The target is bacterial gluconokinase.

Target sequence: MMAQEQSSKICIIMGVSGSGKSTIGKLLSQELGWQFYDGDDFHPLENVEKMKQGIALNDADREPWLKALRRLIDNLQTQQENGIIACSALKENYRELLQGNDDNIIFIYLQGSFETIRKRLLHREGHFMKENLLNSQLETLETPHNAIVVDISLSPQEMVDKIIAYLQPKFDGYPL

Starting minibinder: QLSEAEIRRRERQAAYEILAPLVARYERERAEARRRAGPRGRYGRSFNGPGYQVAKIQLQQAIDYLAQ

Structure prediction before any mutation:
Amino acid sequence: MMAQEQSSKICIIMGVSGSGKSTIGKLLSQELGWQFYDGDDFHPLENVEKMKQGIALNDADREPWLKALRRLIDNLQTQQENGIIACSALKENYRELLQGNDDNIIFIYLQGSFETIRKRLLHREGHFMKENLLNSQLETLETPHNAIVVDISLSPQEMVDKIIAYLQPKFDGYPL
Amino acid sequence: QLSEAEIRRRERQAAYEILAPLVARYERERAEARRRAGPRGRYGRSFNGPGYQVAKIQLQQAIDYLAQ
Repeated sequence: MMAQEQSSKICIIMGVSGSGKSTIGKLLSQELGWQFYDGDDFHPLENVEKMKQGIALNDADREPWLKALRRLIDNLQTQQENGIIACSALKENYRELLQGNDDNIIFIYLQGSFETIRKRLLHREGHFMKENLLNSQLETLETPHNAIVVDISLSPQEMVDKIIAYLQPKFDGYPL
Repeated sequence: QLSEAEIRRRERQAAYEILAPLVARYERERAEARRRAGPRGRYGRSFNGPGYQVAKIQLQQAIDYLAQ
């Protein structure tokens, strides 16, 4: 009887739009050799159309999206694959749905002030985020209690280095 | 007036038209992922690129939608 292998490790990079989830997720993906998934790619078509029209999503709109992300996590675990998922995950019940009963889901919260994030969004050429939408996301955010918290005032590489340093003890027995 | 048999036939044709391109994409992405698969980093093997999982989930979503 062969010993069981370690279970899949899933990092969920959370935070408001403009906090750097994709940038950090892609860098972390390069460092770890894990596949990066943009959570927004898993929206049903109805949500994509709403977002193209500038219509905010409500909780009913998010339910099938969050279920699709849970299916992604389940698929990765069945395939014994690690993964990095960018997902805003602003409310605790969203995080609970993604977590399920798994101990192998690690939330990484990219924390930044309204002003820091607003400045970064204004510096993106050809891209604007209305302050009301950013403010709404920050008001919706329920601060996570069991996440790795990383300040977005750090450079992207410094943020990745801190994330990897946190992850190293959780992977003792397997090199990062 | 359409019979029940004709209604079911039209429903199956509509479902086929929705699902066929999704199945084709899923099979293409699965084959591509297997071609790219290999050692990646020191934490295990992974499929290359996100397209396989996106295509798989999109197909699953369409199946769920058509089943309601």

All structures and binding effects described here are computed predictions; none comes from a laboratory measurement.

## Variant 1

Problem: Assume the binder carries asparagine in place of Ser46. Is binding predicted to drop?

Solution: No, it is predicted to stay level. Neither version settles reliably on the target, so no contacts can be assigned to this loop position. The starting design remains the current lead.

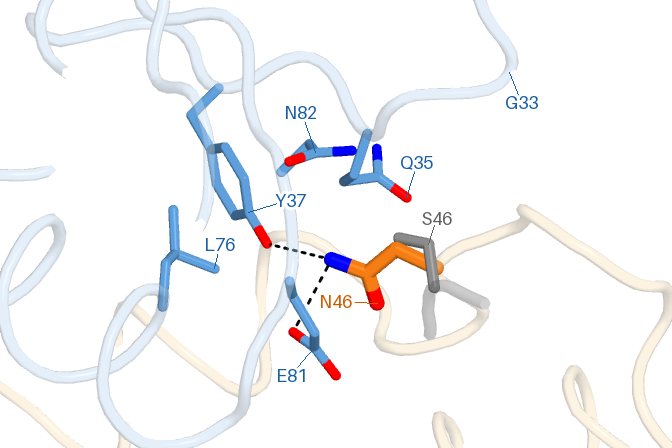
Asparagine (orange) in place of binder Ser46 (gray), with target residues including Gln35, Tyr37 and Glu81 in blue. These views use one predicted model apiece and draw its polar contacts as dashes; the text counts only contacts that most of the models share.

## Variant 2

Problem: Before histidine in place of binder Tyr52 goes on the order sheet, is it expected to hurt binding?

Solution: No, it is computed to be essentially neutral. The second helix gets a smaller, more polar ring, but the binder's placement stays uncertain, and tyrosine is kept.

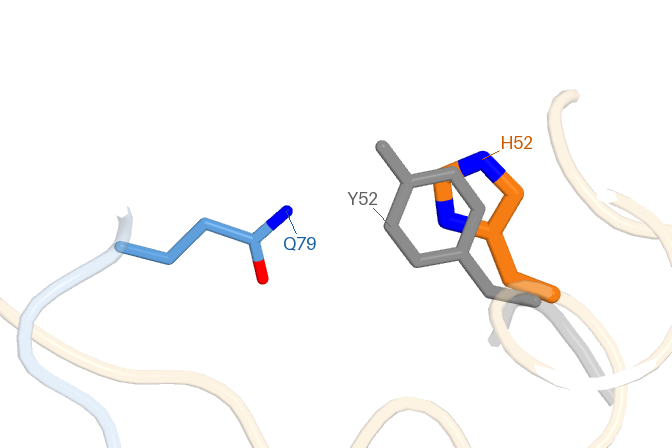
Histidine in place of binder Tyr52, with target Gln79.

## Variant 3

Problem: Does isoleucine in place of binder Tyr43 leave predicted binding intact?

Solution: Yes, essentially untouched. The loop trades an aromatic ring for a branched hydrocarbon, still without a dependable interface. The mutation is set aside.

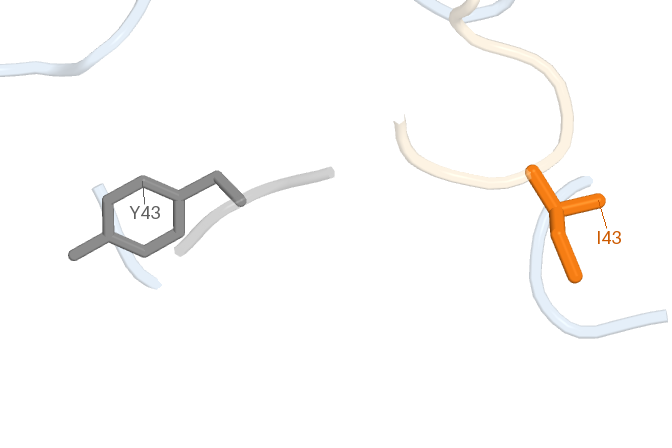
Isoleucine in place of binder Tyr43, with the old binder overlaid on the new pose and no target residue nearby.

## Variant 4

Problem: Suppose the binder has methionine in place of Ile57. Does predicted binding fall?

Solution: Yes, it is predicted to fall, so isoleucine stays. This second-helix position may prefer a compact, branched side chain to a long, flexible one, though neither complex is certain enough to show why.

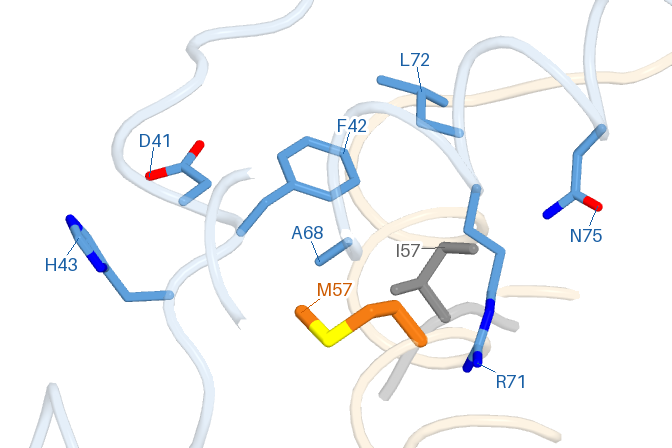
Methionine in place of binder Ile57, with target residues including Phe42, Ala68, Arg71 and Leu72.

## Variant 5

Problem: Would ordering proline in place of binder Arg45 cost any predicted binding?

Solution: No, the modelled effect is about neutral. Proline removes a positive charge and restricts the loop's backbone, yet the binder still finds no clear site. The current lead is unchanged.

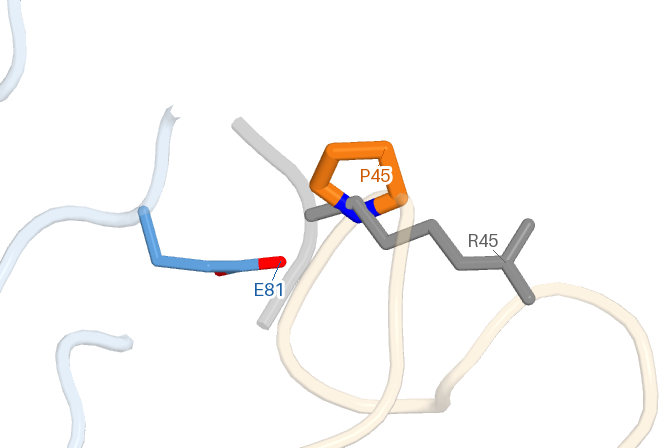
Proline in place of binder Arg45, with target Glu81.

## Variant 6

Problem: Is predicted binding preserved with glutamate in place of binder Ile57?

Solution: No, it is predicted to be impaired, and the mutation is dropped. There are no reliable contacts to consult. Since uncharged methionine also loses here, isoleucine's shape probably matters, beyond any cost of adding a charge.

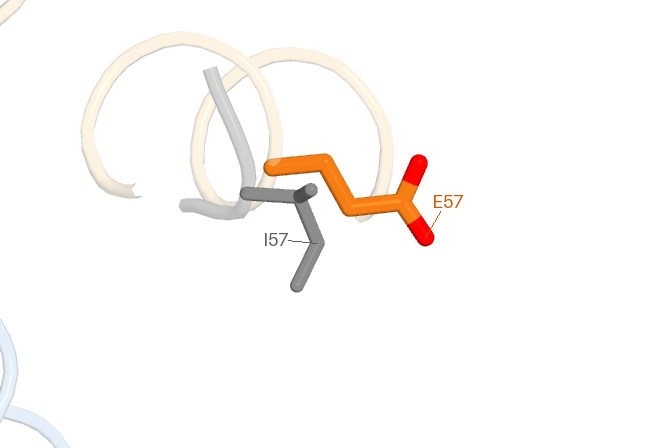
Glutamate in place of binder Ile57, with the old binder overlaid on the new pose and no target residue in range.

## Variant 7

Problem: Assume glutamine is introduced in place of binder Gly49. Is binding predicted to drop?

Solution: No, it is predicted to rise, and this variant becomes the current lead. The binder now takes a defined position, with its Gln49 just grazing target Gln35 and Tyr37. Such light contact hardly explains the gain; replacing flexible glycine may instead steady the loop.

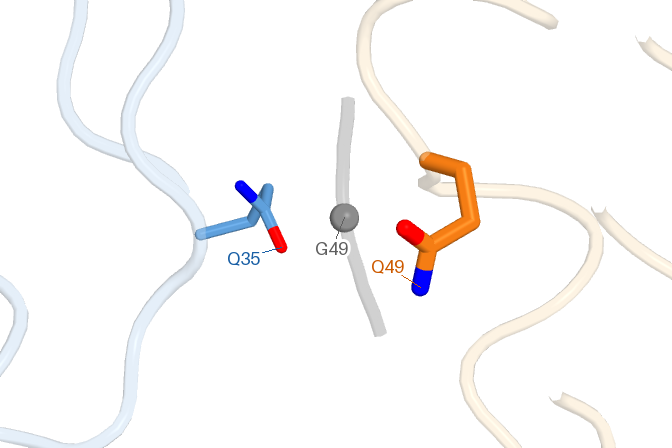
Glutamine in place of binder Gly49, with target Gln35.

## Variant 8

Problem: Before glutamine in place of binder Asp64 is ordered, should we expect it to hurt binding?

Solution: Yes, predicted binding suffers badly. Asp64, on the second helix, forms a salt bridge with target Arg71. Neutral glutamine cannot supply that charge pairing, and the binder loses its defined placement, suggesting that the bridge is an anchor. Aspartate stays.

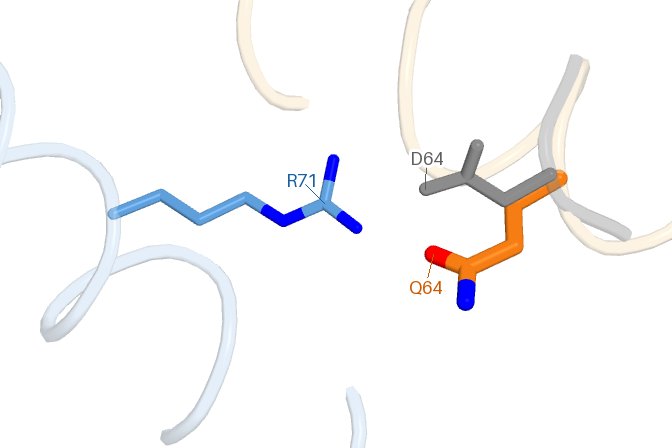
Glutamine in place of binder Asp64, overlaid on the earlier design's pose, with target Arg71.

## Variant 9

Problem: Does tyrosine in place of binder Arg12 leave predicted binding intact?

Solution: Yes, and the prediction improves greatly. Arg12, on the first helix, has no lasting contact with the target. Tyrosine rests against target Leu45 and Glu46, hydrogen bonding to Glu46 and to the backbone of Leu45. A broad ring tipped with a hydroxyl plausibly suits this mixed nonpolar and polar patch.

The binder also shifts. Its Arg8 now meets the same two residues, and its Arg30 forms a salt bridge with target Glu81. In exchange, binder Asn48 loses a backbone hydrogen bond to target Tyr37, and binder Pro50 stops packing against target Gln35 and Tyr37. Tyr12 joins Gln49 in the current lead.

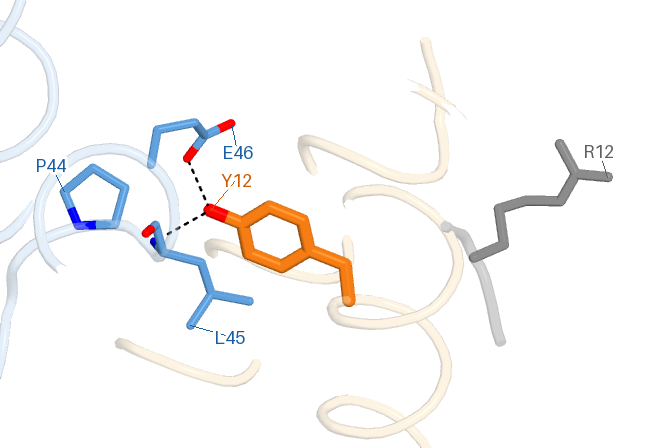
Tyrosine in place of binder Arg12, with the old binder overlaid on the new pose beside target Pro44, Leu45 and Glu46.

## Variant 10

Problem: Suppose arginine stands in place of binder Pro39. Does computed binding weaken?

Solution: No, it is predicted to hold level. Neither residue engages the target consistently from this loop position, so the added charge apparently finds no partner. Proline is retained.

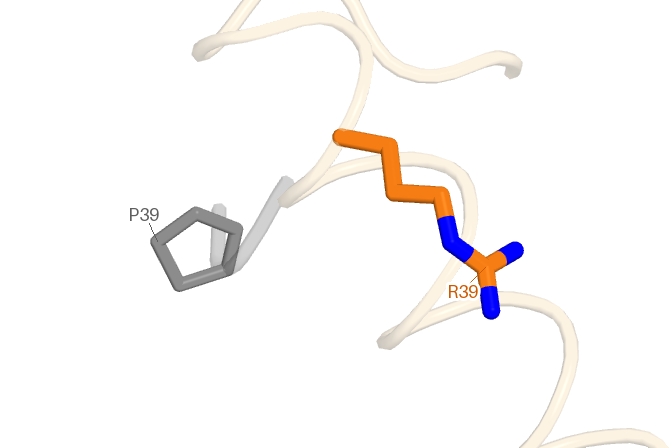
Arginine in place of binder Pro39, with the old binder overlaid on the new pose and no target residue nearby.

## Variant 11

Problem: If histidine in place of binder Gln53 goes on the order sheet, does predicted binding suffer?

Solution: No, the computed effect is essentially neutral. Gln53, on the second helix, lies against target Tyr37, Leu72 and Leu76 and hydrogen bonds to Asn75 and Gln79. Histidine keeps that packing and extends it to target Asn75, but hydrogen bonds to Glu81 instead. Binder Tyr52 also loses its bond to target Gln79. Gains and losses seem to cancel, and the current lead stands.

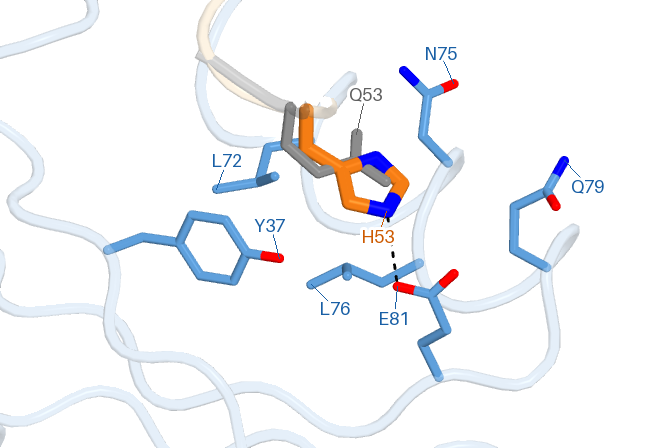
Histidine in place of binder Gln53, with target Tyr37, Leu72, Asn75, Leu76, Gln79 and Glu81.

## Variant 12

Problem: Does predicted binding hold up with methionine in place of binder Gln53?

Solution: Yes, and it is predicted to improve. Methionine gives up glutamine's hydrogen bonds and nestles among target Tyr37, Leu72, Asn75 and Leu76. Histidine reaches those residues without benefit, so this largely hydrophobic patch probably prefers a flexible, nonpolar partner. Elsewhere, binder Arg30 settles against target Gln79, while binder Ser46 and Phe47 gain hydrogen bonds to target Glu81, the latter a backbone bond. Met53 enters the current lead.

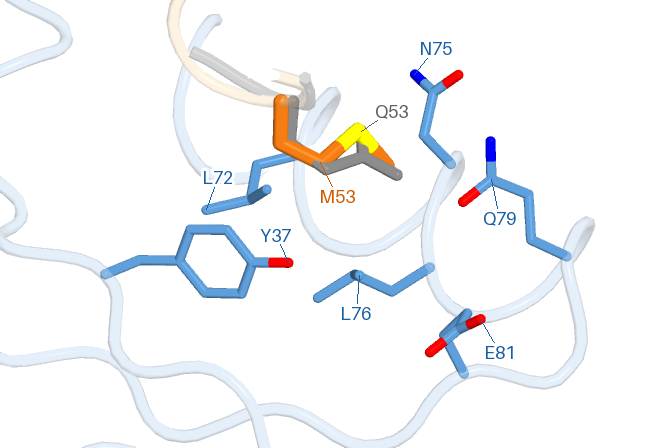
Methionine in place of binder Gln53, with target Tyr37, Leu72, Asn75, Leu76, Gln79 and Glu81.

## Variant 13

Problem: Assume the binder has glutamine in place of Pro50. Is binding predicted to drop?

Solution: No, it is predicted to stay level. Proline only brushes target Gln35, whereas glutamine leans on target Tyr37, and binder Gln49 gains contacts with target Gln35 and Gln79. However, binder Ser46, Phe47 and Asn48 lose hydrogen bonds to target Glu81 or Gln79. The loop appears to swap one grip for another, and proline stays.

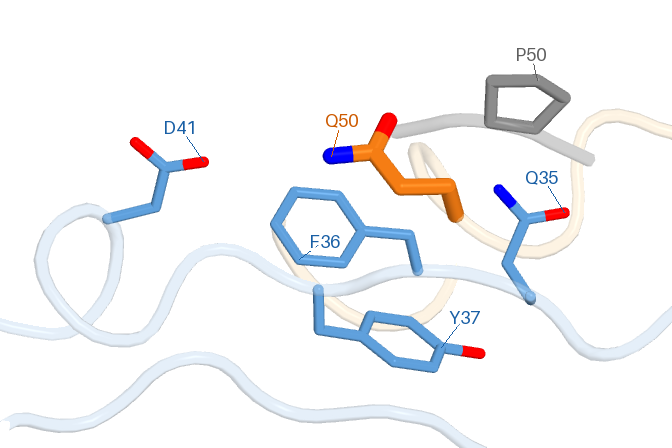
Glutamine in place of binder Pro50, with target Gln35, Phe36, Tyr37 and Asp41.

## Variant 14

Problem: Before ordering histidine in place of binder Arg8, should we expect weaker binding?

Solution: No, the prediction is essentially neutral. From the first helix, arginine lies across target Leu45 and Glu46, while the shorter histidine keeps only Glu46. The lost contact seems dispensable, perhaps because binder Tyr12 also covers that leucine. Arginine is kept.

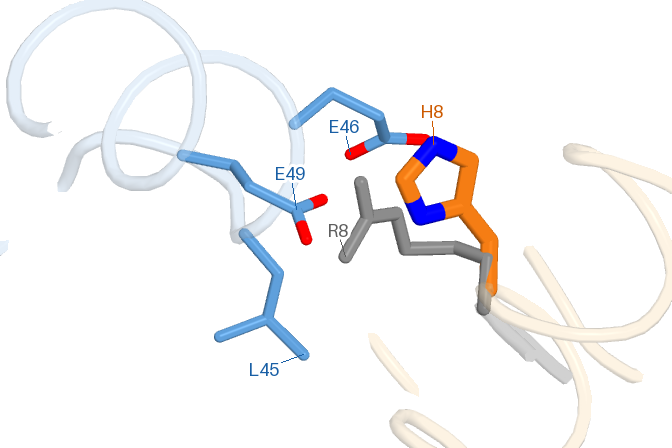
Histidine in place of binder Arg8, with target Leu45, Glu46 and Glu49.

## Variant 15

Problem: Does glycine in place of binder Arg45 leave modelled binding intact?

Solution: Yes, essentially unchanged. Arginine only skims target Glu81, and glycine makes no persistent contact. Binder Arg30, Ser46 and Phe47 lose their links to that glutamate, while binder Gln49 gains packing against target Gln35 and hydrogen bonds to Tyr37 and Gln79. This looks like another even trade, and it is not carried forward.

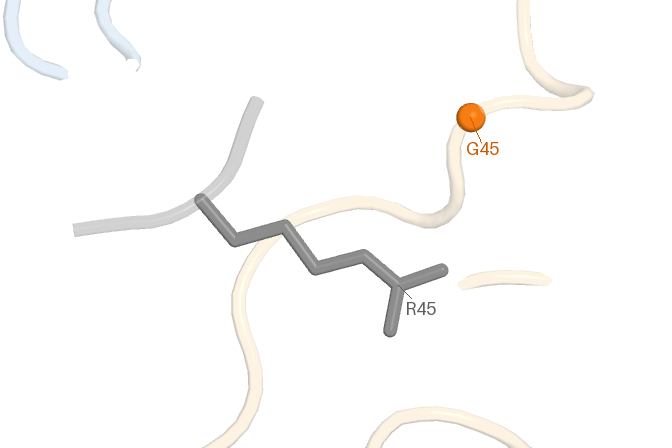
Glycine in place of binder Arg45, with the old binder overlaid on the new pose and no target residue in range.

## Variant 16

Problem: Suppose aspartate is used in place of binder Glu11. Does predicted binding decline?

Solution: No, it is expected to stay level. Both acids make only glancing contact with target Leu45 from the first helix, so length probably matters little. Glutamate remains.

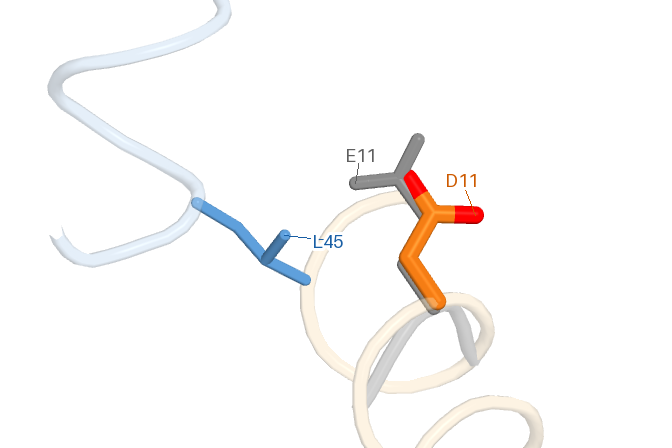
Aspartate in place of binder Glu11, with target Leu45.

## Variant 17

Problem: Would ordering leucine in place of binder Lys56 hurt predicted binding?

Solution: No, it is computed to be about neutral. Lysine, on the second helix, both presses against target Asn75 and hydrogen bonds to it. Leucine keeps only the packing, suggesting that the bond adds little net benefit. Lysine stays.

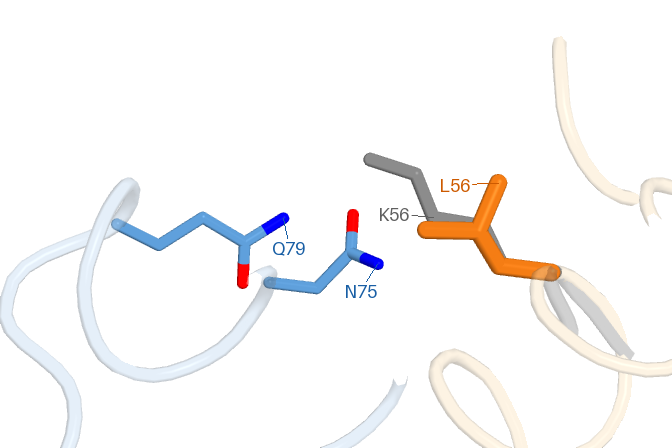
Leucine in place of binder Lys56, with target Asn75 and Gln79.

## What the predictions favor

The best design overall is variant 12, which carries Tyr12, Gln49 and Met53 and is predicted to bind far better than the start.

Final sequence: QLSEAEIRRREYQAAYEILAPLVARYERERAEARRRAGPRGRYGRSFNQPGYMVAKIQLQQAIDYLAQ

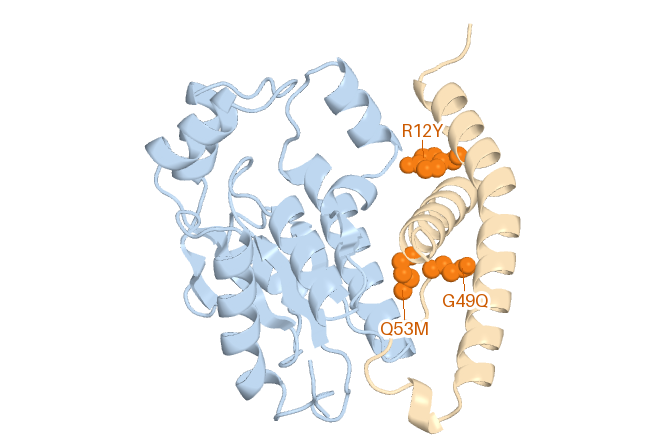
The whole final complex, with the target pale blue, the binder pale orange and side chains that differ from the start as orange spheres.

The binder's second helix carries much of the modelled interface. The predictions favor a flexible, nonpolar side chain at 53 against target Tyr37, Leu72 and Leu76, and aspartate at 64 opposite target Arg71. They also favor branched, hydrophobic isoleucine at 57, which in the final complex sits among target Phe42, Ala68, Arg71 and Leu72, although its replacements are tested only before a clear pose emerges. Binder Val54, Gln58, Gln60 and Gln61 add packing or hydrogen bonds around target Asp41, Phe42 and Arg71, but their importance is untested.

Elsewhere on the binder, the predictions favor tyrosine at 12, whose ring and hydrogen bonding engage target Leu45 and Glu46, and glutamine over glycine at 49. Mutating the fringe or reshuffling the loop's hydrogen bonds brings little computed benefit. The changes they weigh against are methionine or glutamate at 57 and, above all, giving up the salt bridge at 64.